Q: The target is a Serratia TA system toxin of the CbtA family: MKTTAIELGGLPAPAIYQQLLTFLLDRHYGLTLNDTPYSDPEAVRTQIDTGASIQETINDLVEEHCLVRIDRNLRPWMEHSAYLSAGDILRAYRAIGLSLQKS
The starting antibody Fv, numbered sequentially along each chain, is: VH: QVQLQQPGAELVKPGASVKVSCKASGYTDDRYLLYWVKQRPGQGLEWIGRILPVNGLTNYNQKFKGKATLTVDKSSSTAYMQLSSLTSEDSAVYYCAIRIVKYDGDEDYWGQGTSVTVSS VL: DIVMTQSQKFMSTSVGDRVSVTCKASQNVYNFVAWYQQKPGQSPKALIYSASNRLSGVPDRFTGSGSGTDFTLTISNVQSEDLAEYFCQQLYSVPYTFGAGTKLELK

Structure prediction before any mutation:
């Protein structure tokens, strides 16, 4: 369903990139942008200008700071990866795209 | 059932400190958001800060930096908020709350609040 | 700090009606808005997160909508137990500020 995000302004629009960072950091790690270098808009711009995906940007933070996932806290110890998966990214796109499309 | 137990009231003197507890029961996982909210009569709600029990990371409202300190004792499933250098502006009800992030709908649980009174 | 404005301090309604509580942010907060209910003498309870997602156990007569700066909590088929104060909160930028609240009263 990748092309249905049609009016996201062609990823990675800076506002959408920042929205996705905020969503994914909060939902999976309980963090805000202020917990990361990306509270600085120029740091976000750098990621966009270098073509870094949202997944890469966050997984670099996970690696650098040994971040721990907070989602799945009612499940068995089946899934312990600290990194975002492609599935996590697709779910975020759907959540953001649906909200943006309604406005 | 998840429940958060707070003391009902704390009476303290100006300039002192108070440590408000928040004991979680019915939930043993350390993967949740724990946050604190201040409510004064007629003045609405103020977000104080958040602590992640999984790794101890905190984030504070700048207004409360130096005023509030958040900690968690995972062995007793008890969170603490210490308020220092108390003044009458600190008299309020203080809530602890947790958010459990789930793909099929988040869960939210609140303590019943601790009424802190700073008497001169 | 981002200011969340609830322009109506009080709203009157009747059982069975549809009522909408509004909230305006002083700058773009995307969809990072939550809504809370607080009944007299009780702690707050979250109803909505991310502007439109209900928390577990929240009746479907509560719906959230909006993005950017304008947000609405709609209560369809109002029940007597919905008599409460309702707060919006932005969760985009620390500090996560609340609106001043809107009290829902029955006529």

A: Every structure and outcome here is a computational prediction, not a measurement.

Q: After heavy-chain Y32→F + light-chain Y96→K, how well does this binder bind?

A: Probably about as well as before, so the starting design remains the running best. Heavy-chain Y32 has no steady target contact, and phenylalanine only grazes target I70. Light-chain Y96 rests against target T32, whereas lysine just brushes T32 and D26. Elsewhere, light-chain V94 gains contact with target N34 while heavy-chain Y103 leaves target R91, so gains and losses may cancel.

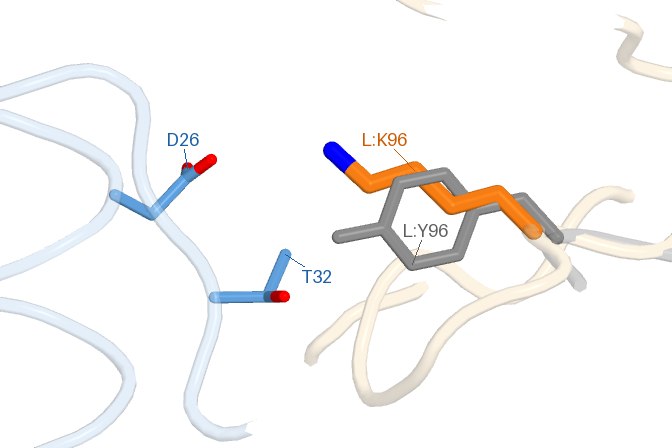
Light-chain Y96→K beside target D26 and T32, with the old side chain gray, the new one orange and target residues blue. The close-ups each come from a single predicted structure, whose polar contacts are dashed; the text follows the consensus of the predictions, so the two can differ.

Q: What is the expected affinity change for heavy-chain Y32→Q + heavy-chain I100→Y + light-chain Y30→K?

A: A large decrease, with no reliable binding pose. Neither heavy-chain residue steadily touches the target beforehand, but light-chain Y30 lies against target A15 and Q19. Lysine may cover that helix less well than a flat ring, though the heavy-chain replacements could also disturb their loops.

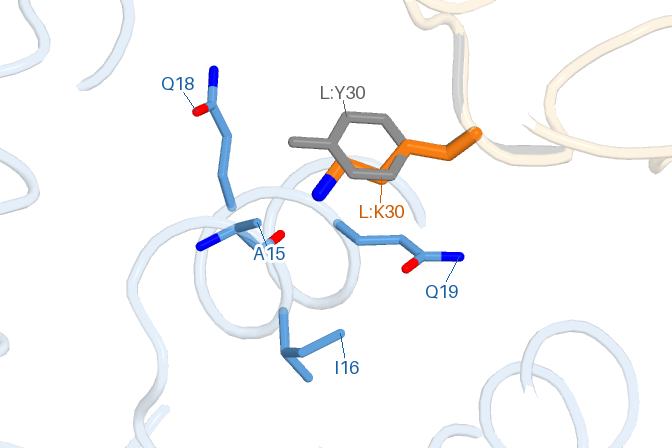
Light-chain Y30→K overlaid on the earlier pose, near target A15, Q18 and Q19.

Q: Is heavy-chain R31→N + light-chain F32→H predicted to be the better binder?

A: No, it is predicted to be far worse, and its placement is uncertain. Heavy-chain R31 lies along target I70 and R72 and hydrogen-bonds to the D71 backbone, a reach asparagine may lack. Light-chain F32 covers target Q19, T22 and F23, where the more polar histidine may fit poorly.

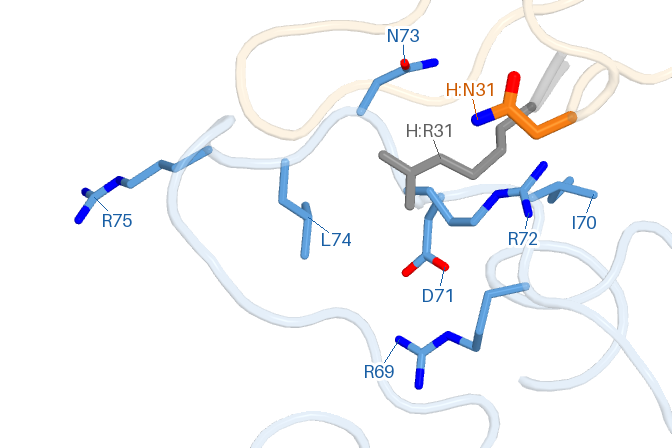
Heavy-chain R31→N beside target residues R69 through R75.

Q: Is heavy-chain Y32→R + L52→N + V54→I a poorer binder than the running best?

A: Yes, far poorer in the prediction, with no trustworthy pose. Heavy-chain L52 and V54 sit against target loop residues G30 and V68, respectively. Adding polarity at the first and bulk at the second may spoil that fit, and the new arginine could contribute too.

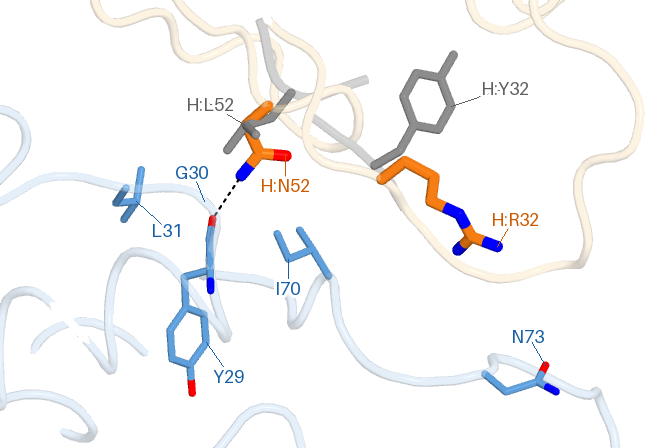
Heavy-chain L52→N + Y32→R with target Y29, G30, L31, I70 and N73.

Q: With heavy-chain R31→M + heavy-chain D106→S + light-chain Y96→R, would binding get stronger?

A: No, it is expected to weaken sharply, and no dependable complex emerges. Methionine cannot reproduce the side-chain hydrogen bond from heavy-chain R31 to the target D71 backbone, nor serine the salt bridge from heavy-chain D106 to target R27. The light-chain ring against target T32 goes too, so the causes cannot be separated.

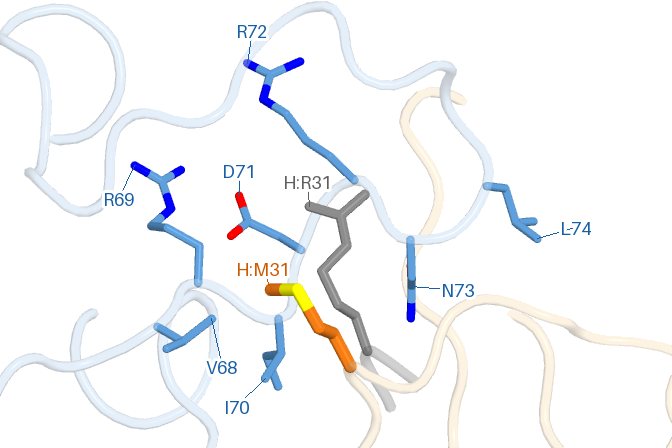
Heavy-chain R31→M overlaid on the earlier pose, near target I70, D71 and R72.

Q: Is heavy-chain D29→P + heavy-chain D106→S + light-chain V94→L stronger or weaker than the running best?

A: Much weaker, as modelled, with no settled pose. Serine again removes the charge that pairs with target R27. Proline could also reshape the loop where heavy-chain D29 skims target R72, and leucine may be too bulky where light-chain V94 meets target T32.

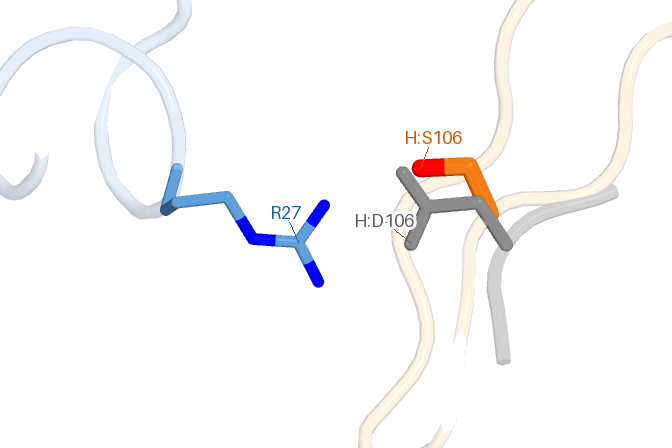
Heavy-chain D106→S overlaid on the earlier pose, beside target R27.

Q: After heavy-chain L33→Y + L52→Y + K102→R, how well does the mutant bind?

A: Probably far less well, and it cannot be placed reliably. Both leucines sit against target G30, with heavy-chain L33 also touching target I70, so two tyrosines may overcrowd this spot. Heavy-chain K102 bonds to target R27 through its backbone, which arginine could in principle still do.

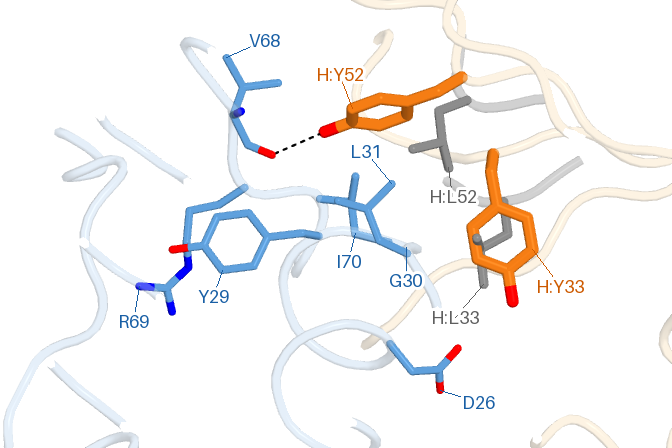
Heavy-chain L52→Y + L33→Y around target Y29, G30, L31 and I70.

Q: What affinity change is expected for light-chain V94→T + Y96→F?

A: An increase, making this mutant the running best. Light-chain V94 leans on target T32, whereas threonine hydrogen-bonds to target N34 through both backbone and side chain. Light-chain F96 keeps the ring contact with target T32, suggesting that the tyrosine hydroxyl is dispensable. Heavy-chain N59 loses its bond to target T32. The new bonds may outweigh that loss, but neither replacement is tested alone.

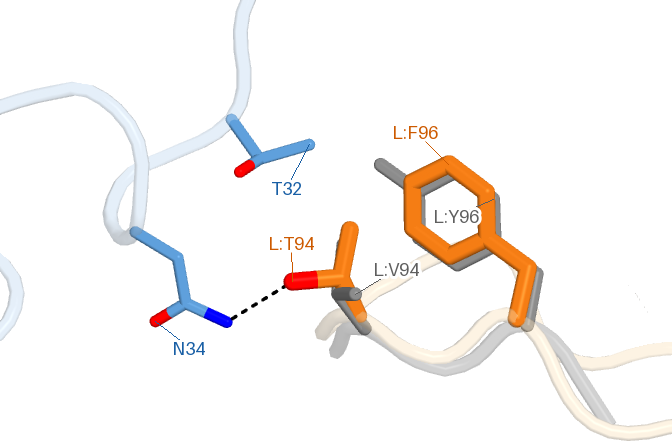
Light-chain V94→T + Y96→F beside target T32 and N34.

Q: Is heavy-chain R50→L + light-chain S93→H predicted to bind better?

A: No, it is predicted to bind far worse, without a credible pose. Heavy-chain R50 hydrogen-bonds to the target G30 backbone and forms a salt bridge with D35, and leucine's side chain can do neither. Histidine may also disrupt the bond from light-chain S93 to target N34.

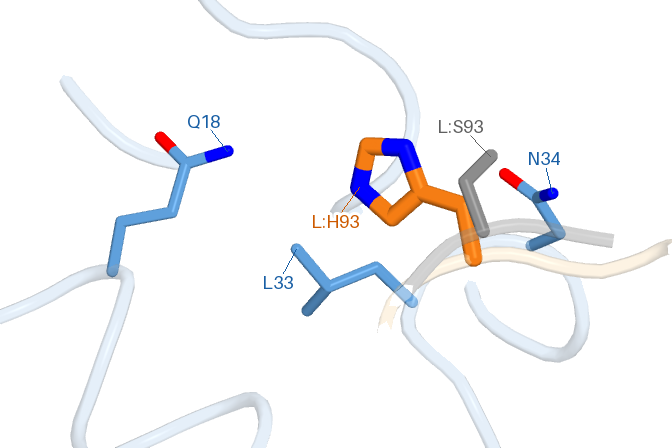
Light-chain S93→H overlaid on the earlier pose, near target Q18, L33 and N34.

Q: Is heavy-chain L33→N + K102→L + D106→I a poorer binder than the running best?

A: Yes, its computed binding is much poorer and its pose unresolved. Beforehand, heavy-chain L33 touches target G30 and I70, while heavy-chain K102 meets target R27 and R72. Isoleucine cannot keep the salt bridge from heavy-chain D106 to target R27, a plausible cause, though not an isolated one.

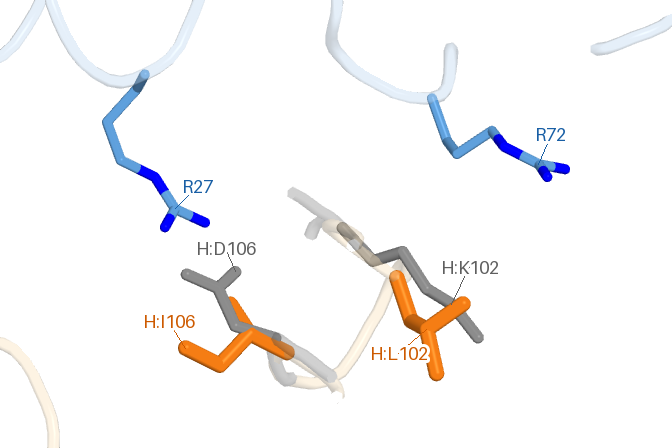
Heavy-chain K102→L + D106→I overlaid on the earlier pose, with target R27 and R72.

Q: If the binder carried heavy-chain R50→K + heavy-chain T58→D + light-chain Y49→D, would binding strengthen?

A: No, it is predicted to weaken. Lysine keeps arginine's bonds to target G30 and D35. Heavy-chain D58, like the threonine, grazes target D35, but now brings a like charge. Light-chain D49 loses the tyrosine's faint touch on target R27. Although light-chain T94 gains contact with target T32, heavy-chain L33 comes away from target G30 and I70. That loosening or charge repulsion may explain the decline.

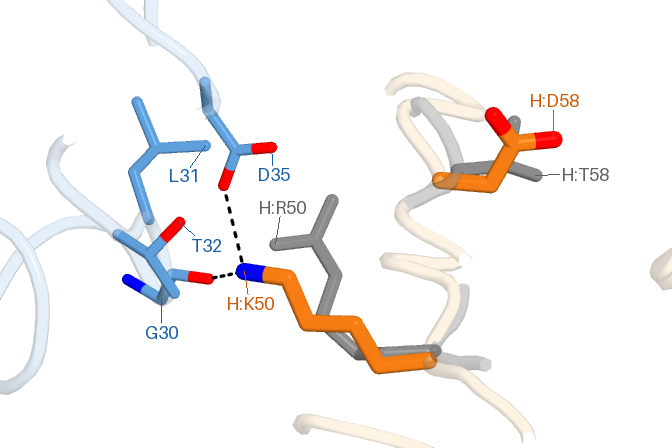
Heavy-chain R50→K + T58→D with target G30, L31, T32 and D35.

Q: Is heavy-chain L57→T + N59→M + V101→Q a stronger or weaker binder?

A: Far weaker by prediction, with no clear placement. Heavy-chain L57 only brushes the target, but heavy-chain N59 makes a hydrogen bond to target D35 that methionine is unlikely to replace. Heavy-chain V101 nestles against target R27 and D71, where a longer, polar glutamine may not fit.

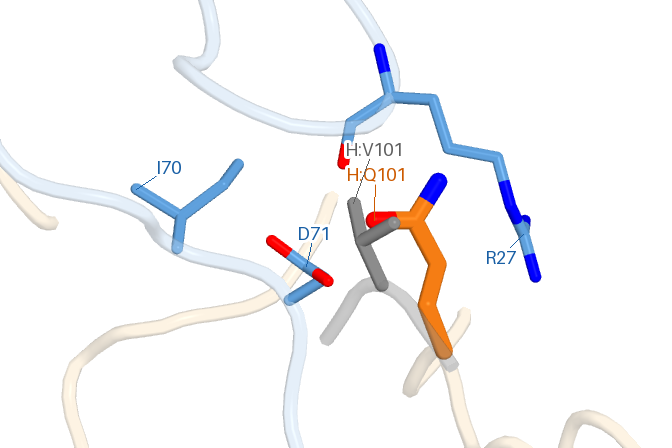
Heavy-chain V101→Q beside target R27, I70 and D71.

Q: After heavy-chain L33→N + light-chain N31→K, how well does it bind?

A: Probably far less well, and in a different pose. Heavy-chain L33 sits on target G30 and I70, whereas asparagine merely grazes target C66. Light-chain N31 skims target Q19, while lysine lands on target L31 and D35. With the whole binder shifted, these contacts do not reveal which replacement is responsible.

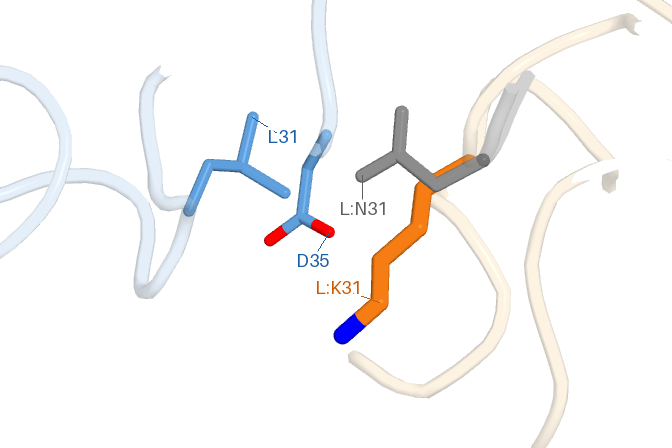
Light-chain N31→K near target L31 and D35, with the old binder overlaid on the new pose.

Q: What is the expected affinity change for light-chain Y30→R + F32→G + T94→D?

A: A steep decrease, leaving no convincing pose. The mutant removes two rings that cover the target helix at A15, Q19, T22 and F23, and glycine offers no side chain to fill the gap. Aspartate may also upset threonine's hydrogen bonding to target N34.

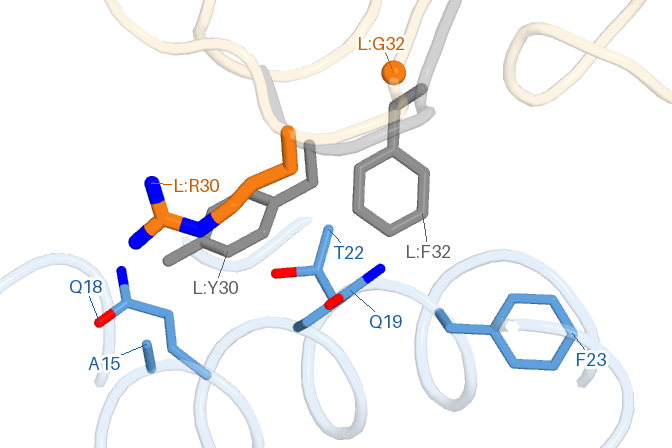
Light-chain Y30→R + F32→G overlaid on the earlier pose, along target A15, Q19, T22 and F23.

Q: Is heavy-chain R50→N + heavy-chain L52→I + light-chain Y30→F predicted to be better?

A: No, it is predicted to be much worse, with its pose in doubt. Asparagine lacks the reach and charge with which heavy-chain R50 links target G30 and D35. That seems the likeliest cause, although the milder replacements, at residues facing target G30 and the A15/Q19 patch, cannot be cleared.

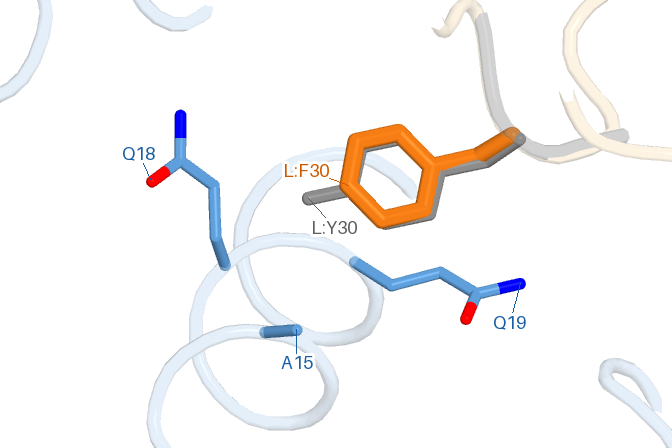
Light-chain Y30→F overlaid on the earlier pose, beside target A15, Q18 and Q19.

Q: Is heavy-chain L33→N + heavy-chain D108→M + light-chain T94→V a poorer binder than the running best?

A: No, it is predicted to bind better and becomes the running best. Heavy-chain N33 trades leucine's nonpolar contacts for a hydrogen bond to the target G30 backbone. The restored light-chain valine loses threonine's side-chain bond to target N34, but keeps the backbone bond and rests on target T32 and N34.

Heavy-chain position 108 has no steady target contact either way, yet heavy-chain R99 gains a salt bridge to target D26, perhaps freed by removal of the aspartate. Heavy-chain L57 and N59 gain contacts with target D35 and T32, respectively, while heavy-chain D29 and V101 lose bonds to target R72. No single replacement earns the credit, and heavy-chain L33→N also appears in two mutants predicted to be far worse.

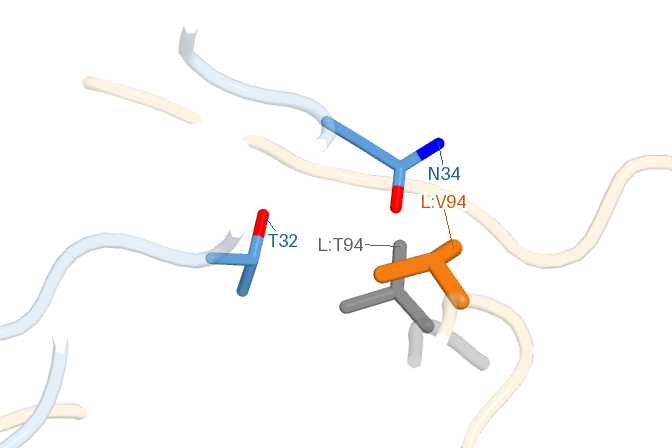
Light-chain T94→V beside target T32 and N34.

Q: Which design is best overall?

A: The one carrying heavy-chain L33→N + heavy-chain D108→M + light-chain Y96→F, predicted to bind far better than the start: VH: QVQLQQPGAELVKPGASVKVSCKASGYTDDRYNLYWVKQRPGQGLEWIGRILPVNGLTNYNQKFKGKATLTVDKSSSTAYMQLSSLTSEDSAVYYCAIRIVKYDGDEMYWGQGTSVTVSS VL: DIVMTQSQKFMSTSVGDRVSVTCKASQNVYNFVAWYQQKPGQSPKALIYSASNRLSGVPDRFTGSGSGTDFTLTISNVQSEDLAEYFCQQLYSVPFTFGAGTKLELK

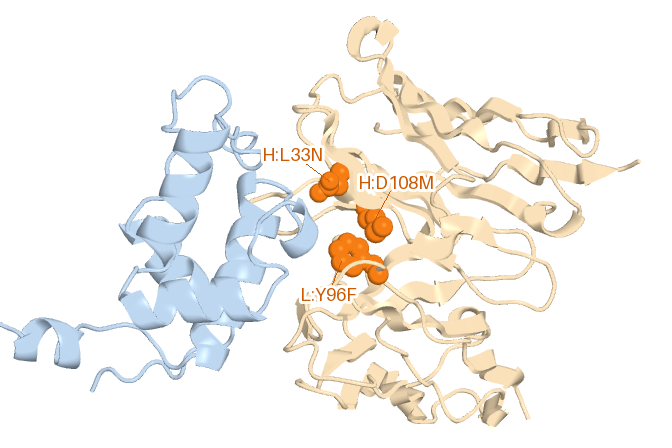
The whole final complex, with the target pale blue, the binder pale orange and side chains that differ from the start as orange spheres.

Q: What does this target want from a binder?

A: The predictions favor aromatic rings at light-chain 30, 32 and 92 along the target helix from A15 to F23. Around target T32 and N34, they favor a ring at light-chain 96 and a compact valine or threonine at 94.

On the heavy chain, they favor complementary charges: R50 for target D35, D106 for target R27 and R99 for target D26. Heavy-chain N59 and, in a suitable context, N33 supply hydrogen bonds, while heavy-chain R31 and the nonpolar L52, V54 and V101 fit against the target loops at G30, V68 and I70.

They disfavor removing the charges at heavy-chain 50 and 106, stripping rings from the helix contact, or crowding target G30, though each warning rests on replacements made in combination.